# A two-helix minibinder against an Albugo FCP1 homology domain

A phenylalanine sits in the middle of this site on the FCP1 homology domain-containing protein from Albugo, touched by both helices of a 65-residue minibinder.

Target sequence: MDECLIHSIFQHENMFRRYPLYEDSFEILTSEGERAIVNKRPGLDAFLKEAAKSFDLYVFTAGLRVYGEPILDALDPKRTIFKGRFYREDCVWRDGFYLKDLRVVREDLSRVVLVDNNLLSFVLQPRNGIPVPNFIDDANDRALESLTRVLNSLLDCDDVRPHLDHLFRVANCLAEHHLAISVNHELRN

Starting binder: DDDDDDDDDDDFRARLELLNELFSKLMKILWQSDDDDDEFDEDEISEKTAEMFKELNKKMKEAEQ

A model of the two together, with the target as the first chain:
């Protein structure tokens, strides 16, 4: 979620600088009293509305519920867009990292896609991933428009995994950098 | 008394953060190269991804010192 669909800038007692505000932003207040400004990736609302016509949408974040819940309540106040919300407590803790196991969504992953900016998010099912660049505040970012075209190309697939693996080669990337091995070879000494 | 500690986890974290940062920069280039007027071309994306991974591997080797 963070740096994928939105970017949050938390306000602390010593943060006196207000950035020239990114135009499509909103403020949240957590249940613990923290304030943050949330920048929306360009075209986010249109992307979610259009994607919901053809996909069952879920949010899966390694973030704490205390931060994620007010953000998602602002993005989907009527709870009509996302069919489920998964937070840090839904992740798998492994070797100091929170990993996303897509099987919390369904057992058969032939038609499940994870969109994420973080390679760790793909470690458990690397062939189900669509990597997107980080978003912070670039108003000229067009990643969600391109993502819509990729997602639409998947609608006719019986199994997305060979297709996504051909396009983005995430499994090869993880293997070359020893990330897949680290998950499978814990405590090999 | 035990000299086996977990300092390798800190090096692994730092390497992973760098990898993810470089990957994101290269993904930005990949996603920007598709203008809205062009048709979606899977083979072109796959070839650019392969070139991107060669560059990623090169930069990671340079940073391992």
């Amino acid at each position: 979620m963070d740096e994928c669909l939105i970017h949050s800038i938390f306000q602390h007692e010593n943060m006196f600088r207000r950035y020239p505000l990114y135009e499509d932003s909103f403020e949240i207040l957590t249940s613990e009293g923290e304030r943050a400004i949330v920048n929306k990736r360009p075209g986010l609302d249109a992307f979610l509305k259009e994607a919901a016509k053809s996909f069952d949408l879920y949010v899966f974040t390694a973030g704490l519920r205390v931060y994620g819940e007010p953000i998602l309540d602002a993005l989907d106040p009527k709870r009509t867009i996302f069919k489920g919300r998964f937070y840090r407590e839904d992740c798998v803790w492994r070797d100091g990292f929170y990993l996303k196991d897509l099987r919390v969504v369904r057992e058969d992953l032939s038609r499940v896609v994870l969109v994420d900016n973080n390679l760790l998010s793909f470690v458990l099912q690397p062939r189900n991933g669509i990597p997107v660049p980080n978003f912070i505040d670039d108003a000229n970012d067009r990643a969600l428009e391109s993502l819509t075209r990729v997602l639409n190309s998947l609608l006719d697939c019986d199994d997305v995994r060979p297709h996504l693996d051909h396009l983005f080669r995430v499994a090869n990337c993880l293997a070359e950098h020893h990330l897949a091995i680290s998950v499978n070879h814990e405590l090999r000494n | 008394d035990d000299d086996d500690d977990d300092d390798d986890d800190d090096d692994f974290r730092a390497r992973l953060e760098l990898l993810n940062e470089l990957f994101s920069k290269l993904m930005k280039i990949l996603w920007q190269s598709d203008d809205d007027d062009d048709e979606f071309d899977e083979d072109e994306i796959s070839e650019k991804t392969a070139e991107m991974f060669k560059e990623l591997n090169k930069k990671m080797k340079e940073a391992e010192q």

That phenylalanine is target F168, and beside it runs a largely hydrophobic surface that includes P131, P133 and L147. All structures and changes in binding here are computed, not measured. Each variant is made from the current lead, initially the starting binder.

## Helix 2 and the target's histidines

E42G+D43A trims two binder carboxylates: E42 hydrogen-bonds to target H163 and leans on L167, while D43 bonds to target H166. The prediction classes this variant as affinity-neutral. G42 only grazes L167 and A43 has no lasting partner, so these hydrogen bonds seem to add little, perhaps because water competes for them. Neutral variants are not carried forward.

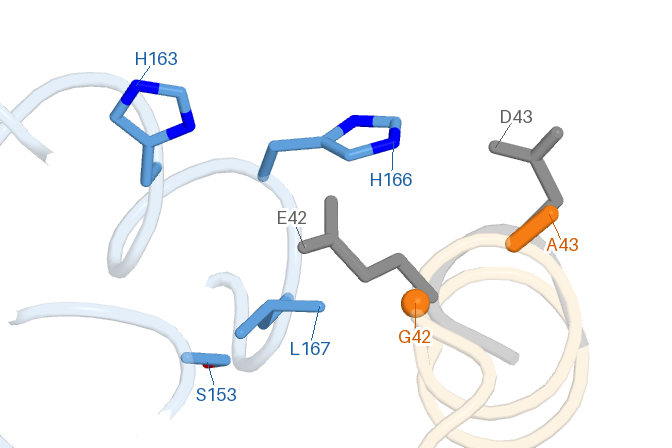
E42G+D43A near target H163, H166 and L167, with old side chains gray, new ones orange and target residues blue. Each close-up shows one of several predicted models, with close polar atoms joined by dashes; the description keeps to bonds found in a majority of the models.

In N57D+M60L, the original asparagine hydrogen-bonds to target E176 and H177, and the methionine rests against H177. This variant is a weaker predicted binder than the current lead. L60 keeps its contact, but D57 loses the hydrogen bonds, and binder K28 loses its salt bridge to target D138. A carboxylate near E176 may be unfavorable, though the substitutions are not tested separately.

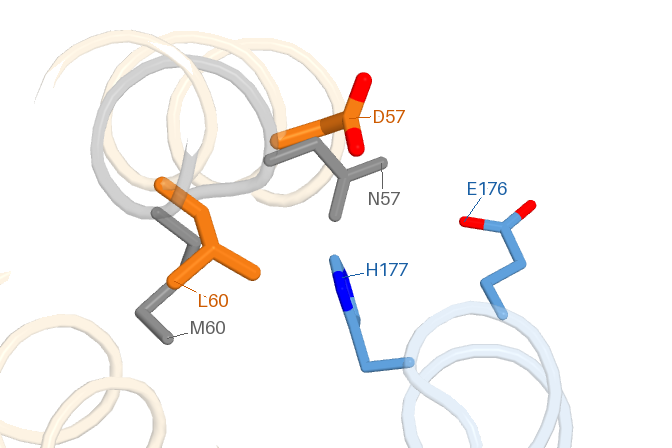
N57D+M60L beside target E176 and H177.

## The end of helix 1 and the loop

D34L replaces a binder aspartate that just brushes target S146. It renders the binder far more potent in predicted binding, and the variant becomes the current lead. L34 makes a backbone hydrogen bond to target R149, which its side-chain chemistry does not directly explain. Leucine favors helices more than aspartate does and removes a charge from a very acidic stretch, so it may settle the local backbone.

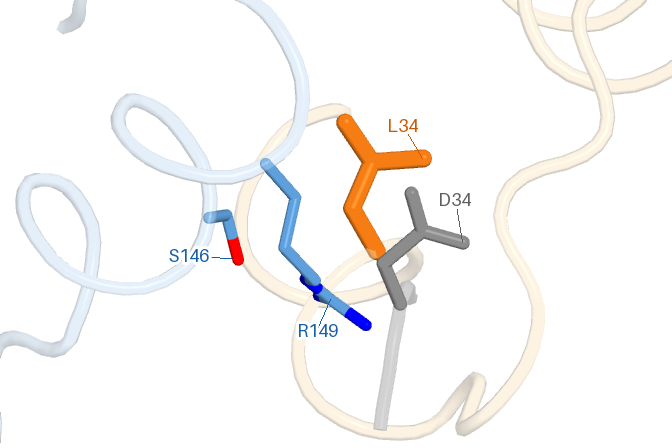
D34L beside target S146 and R149.

L16F+W31Q alters two hydrophobic binder positions. L16 touches target F97, L120 and L179; W31 lies across target I130 through P133, S146, L147, V150 and F168, and hydrogen-bonds to the P131 backbone. Owing to the pair, the modelled complex weakens. F16 trades F97 for L119, while Q31 leaves the hydrophobic patch for target R142 and A143. Uncovering that patch is a likely cost, although F16 may contribute.

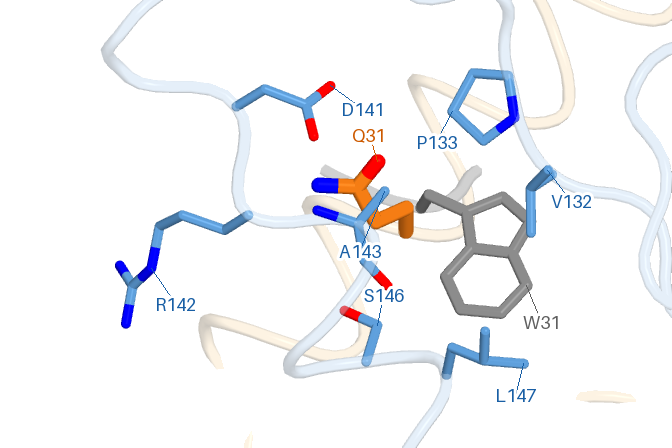
W31Q among target V132, P133, R142, A143, S146 and L147.

W31F alone puts a smaller ring in place of that same tryptophan. The binder ends up binding about as well as before in the prediction, so the current lead keeps W31. F31 gives up target I130, V150, F168 and the bond to P131, but covers P131 through P133, A143 and L147, and its backbone bonds to S146. A phenyl ring apparently covers enough.

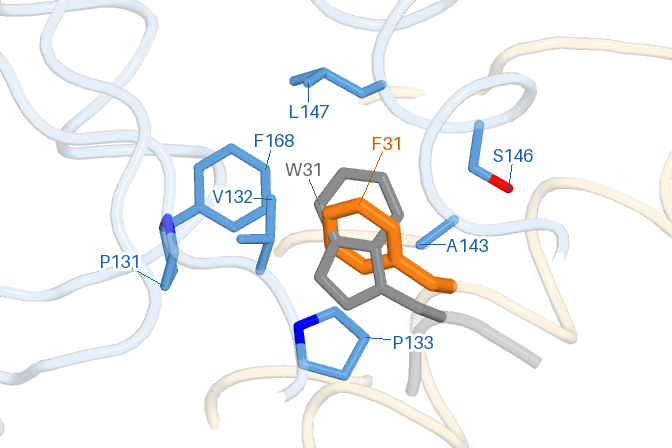
W31F against target P131, V132, P133, A143, S146 and L147.

F40Y+E42K changes the binder's loop phenylalanine, which sits on target V150 and S153, and the glutamate bonded to target H163. The computed classification is affinity-neutral. Y40 keeps the same partners, and K42 retains target L167 without H163, again suggesting that this histidine contact is dispensable.

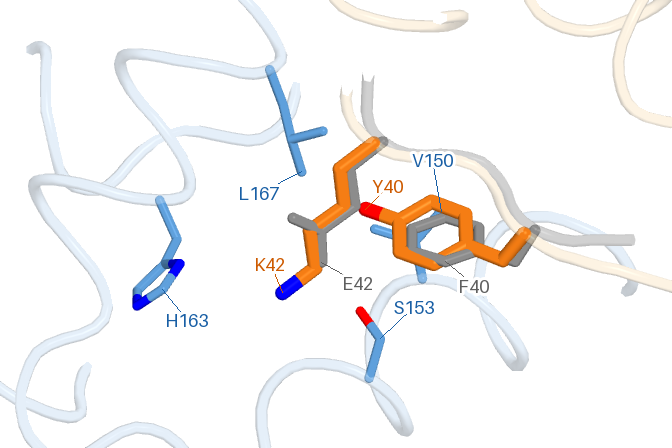
F40Y+E42K near target V150, S153, H163 and L167.

## The start of helix 1 and the middle of the site

F12T removes a binder ring that lies against target F97 and L179. The variant is predicted to be as effective a binder as the current lead. T12 makes no persistent contact, and binder L16 slips off target L120, so this edge seems to bear little load.

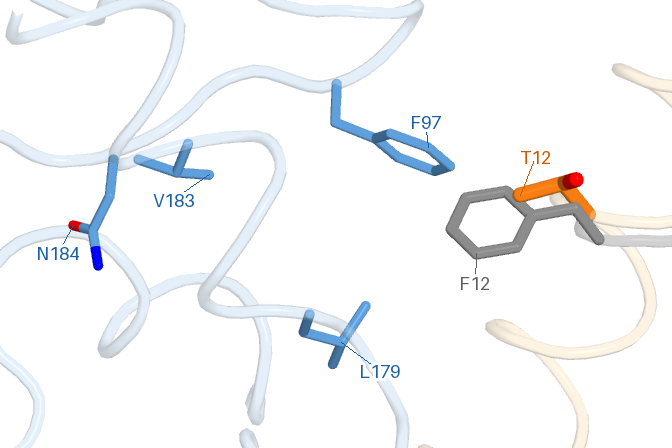
F12T near target F97 and L179.

In D9S+T49E, binder D9 has no regular partner, whereas T49 hydrogen-bonds to the target L167 backbone and nestles against F168 and R169. The pair renders predicted binding far weaker. S9 merely skims target D95. E49 gains a salt bridge to R169 but loses the threonine's fit, and on the other helix binder S24 and M27 lose target N134 and P133, respectively. I suspect that a long, charged side chain suits this snug position poorly, but T49E is never tested alone.

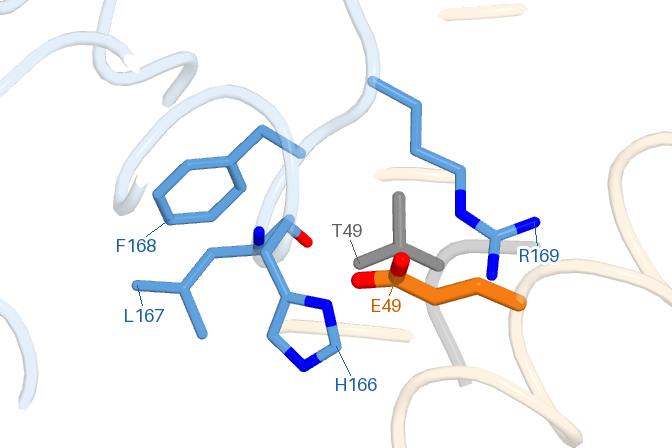
T49E beside target H166, L167, F168 and R169.

F23L replaces the binder ring spanning target L119 and P131. With it, the modelled complex holds together as before. L23 keeps L119 and lets go of P131, suggesting that a smaller hydrophobe suffices.

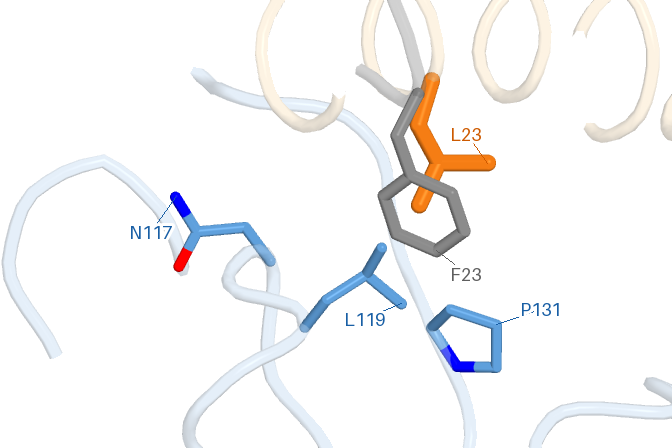
F23L near target N117, L119 and P131.

D35N+S46F involves both binder helices. D35 hydrogen-bonds to target S146 and, through its backbone, to R142; S46 bonds to target H166 and R169. With this pair, the binder is expected to bind worse. N35 loses the backbone bond, while F46 rests on H166 without any of the serine's hydrogen bonds, and binder A50 parts from R169. A bulky ring probably disrupts that close polar fit, though N35 may share the blame.

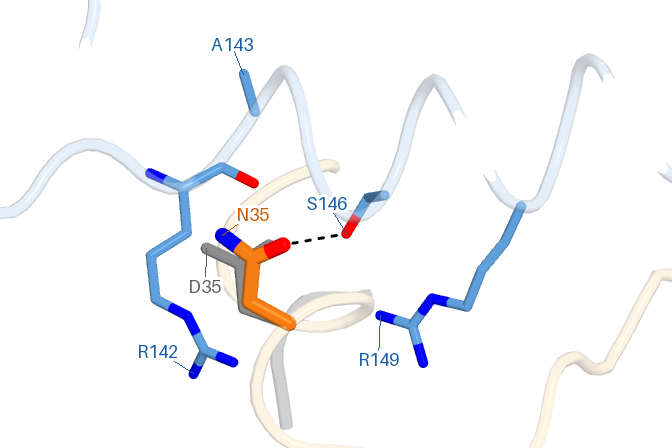
D35N among target R142, A143, S146 and R149.

F12M returns to the binder ring on target F97 and L179. It is classed as neutral for predicted affinity. M12 retains only F97, consistent with the tolerance seen for threonine.

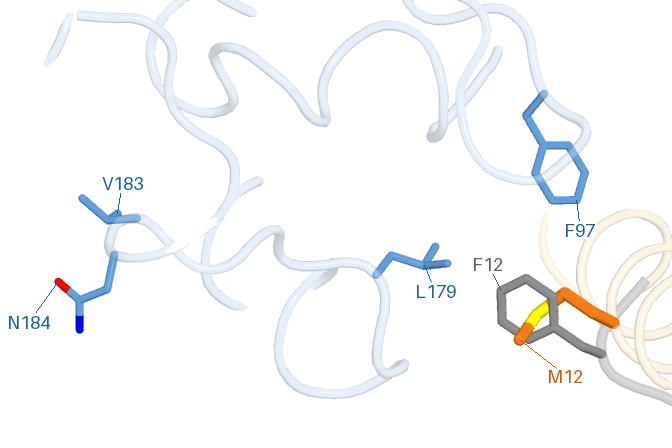
F12M near target F97 and L179.

## Hydrophobic side chains along both helices

L34Y+I45V changes the binder leucine whose backbone bonds to target R149 and the isoleucine touching target L167. The variant is a weaker predicted binder than the current lead. Both interactions survive, so the contacts do not explain the loss.

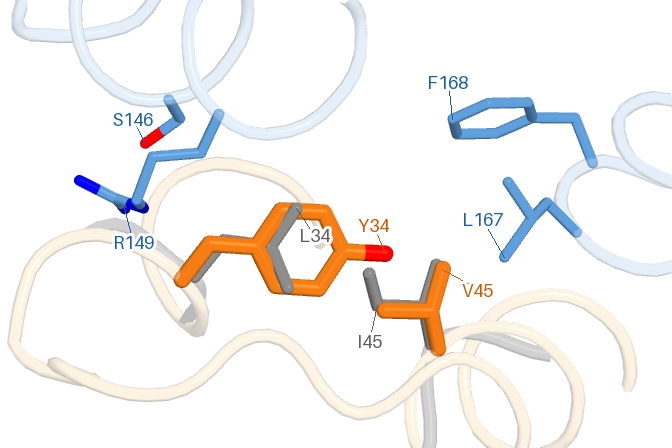
L34Y+I45V with target S146, R149, L167 and F168.

N20T+W31I replaces the binder asparagine bonded to target N118 and the L119 backbone, along with the tryptophan on the hydrophobic patch. Together they render the binder far less potent in the model. T20 loses those bonds, and I31 reaches target P133 and A143 but not P131, V132 or L147. Lost hydrogen bonding and poorer coverage could both matter, as could placing two β-branched residues in a helix.

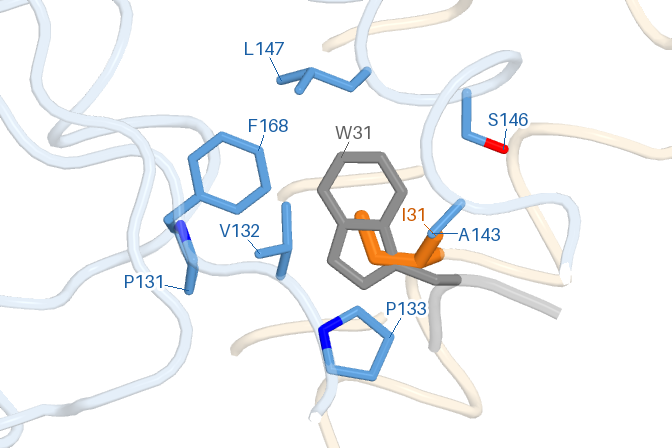
W31I against target P131, V132, P133, A143 and L147.

L56M alters a binder residue in glancing contact with target C173 and H177. The complex keeps its predicted strength. M56 is just as marginal, which probably explains the indifference.

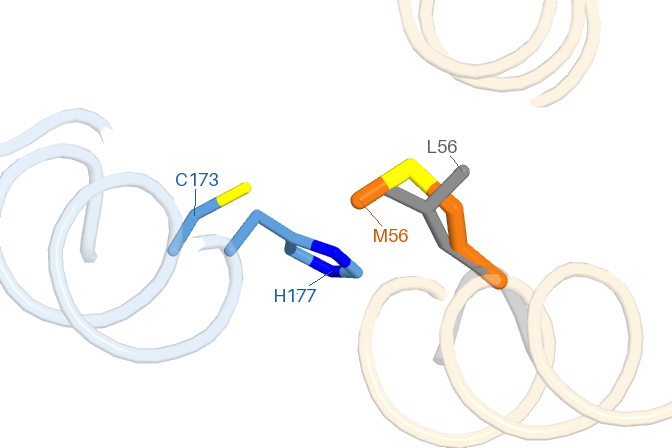
L56M near target C173 and H177.

F53A strips away the binder ring lying on target R169 and C173. The binder ends up with about the same computed affinity. A53 has no lasting contact, so the ring appears dispensable. Binder S24 and M27 lose the same contacts as in D9S+T49E, which argues that those losses alone did not cause that large drop.

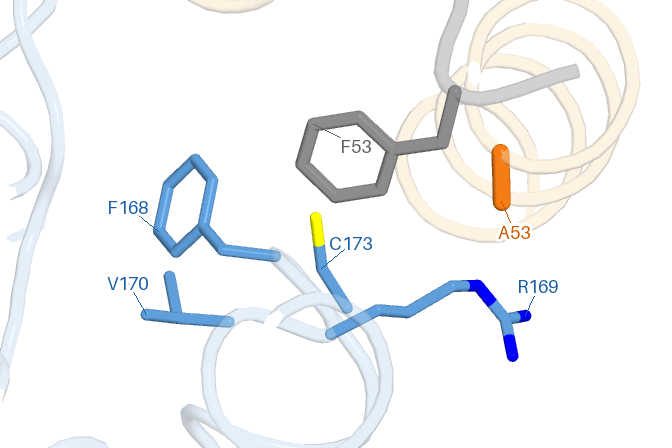
F53A near target F168, R169 and C173.

## Around target S146 and R149

L34Y+D38Q changes binder L34, backbone-bonded to target R149, and D38, which only brushes that arginine. The prediction classes the pair as affinity-reducing. Y34 keeps the bond and Q38 has no stable partner, so the contacts say little. Tyrosine is common to this variant and the weaker L34Y+I45V, which suggests a preference for leucine without proving it.

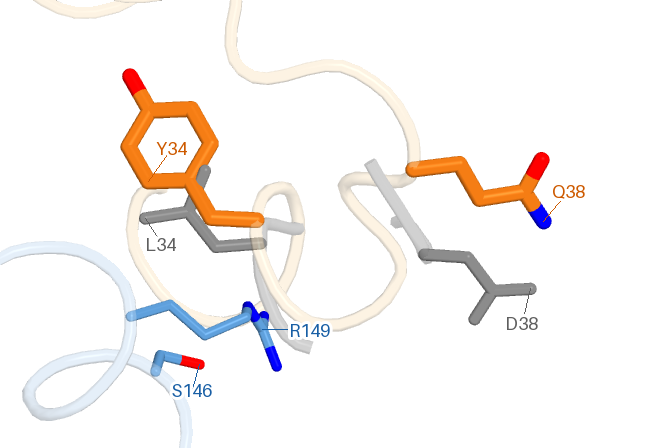
L34Y+D38Q beside target S146 and R149.

W31F+D35A replaces the binder tryptophan on the hydrophobic patch and the aspartate bonded to target R142 and S146. This variant is a stronger predicted binder and becomes the current lead. F31 sits as it did alone, while A35 bonds through its backbone to both R142 and S146. Since W31F alone was neutral, the gain points to D35A, at least alongside F31. As with D34L, exchanging aspartate for an uncharged helix former may steady the end of the helix.

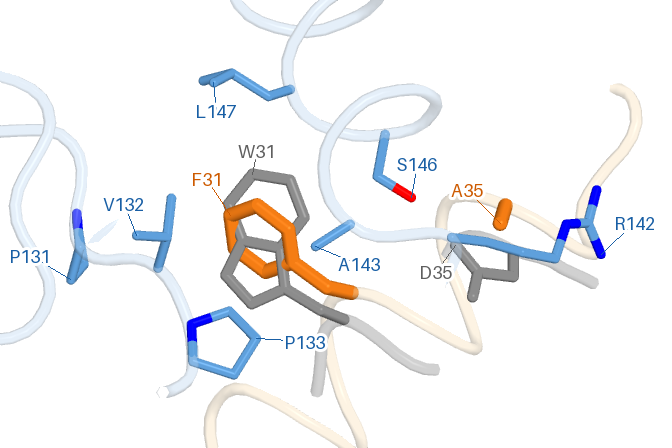
W31F+D35A among target P131, P133, R142, A143, S146 and L147.

F31D puts a carboxylate in place of the binder ring covering target P131 through P133, A143, S146 and L147. It renders predicted binding far weaker. D31 loses P131, V132 and L147, and binder L30 comes off target F168. A short, charged group probably covers this surface poorly and is costly to strip of water.

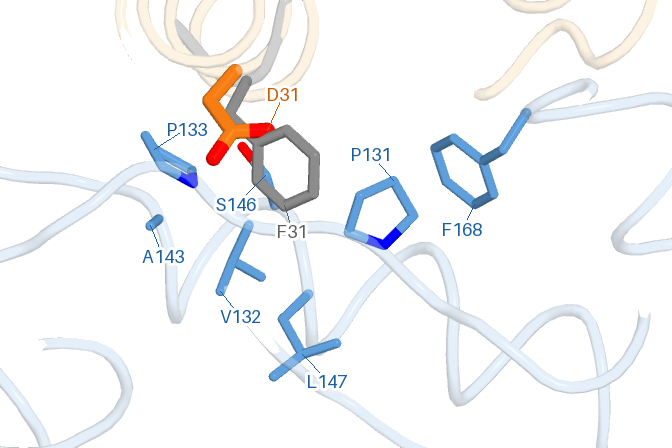
F31D against target P131, V132, P133, A143 and L147.

## What the target asks of a binder

The best design overall carries W31F+D34L+D35A and is predicted to bind far better than the start, with a confidently modelled interface.

Final binder: DDDDDDDDDDDFRARLELLNELFSKLMKILFQSLADDDEFDEDEISEKTAEMFKELNKKMKEAEQ

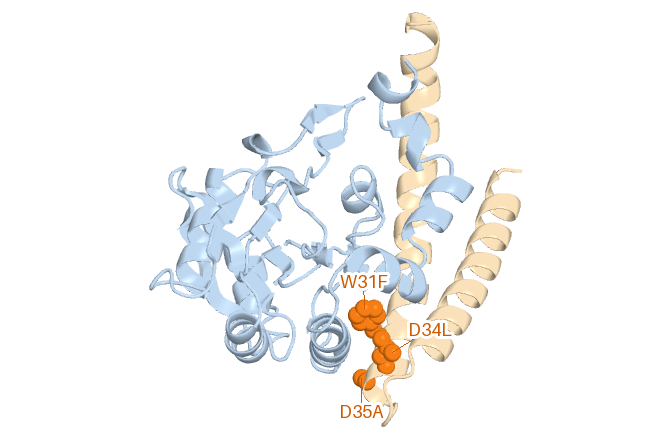
The final complex, with the target pale blue, the binder pale orange and the side chains of W31F+D34L+D35A as orange spheres.

The predictions favor an aromatic residue at binder position 31, over target P131, V132, P133 and L147. Tryptophan and phenylalanine both serve; aspartate does not, and glutamine and isoleucine appear only in weaker pairs. They also favor uncharged helix formers at the end of helix 1, leucine at 34 and alanine at 35, where the binder backbone meets target R142, S146 and R149.

On the less certain evidence of paired substitutions, they favor keeping the compact hydrogen-bonding residues N20, S46, T49 and N57 on the binder, and avoiding threonine at 20, tyrosine at 34, bulk at 46 and acids at 49 or 57. Binder positions 12, 23, 40, 42, 43, 53 and 56 tolerate the substitutions tried, with no predicted gain.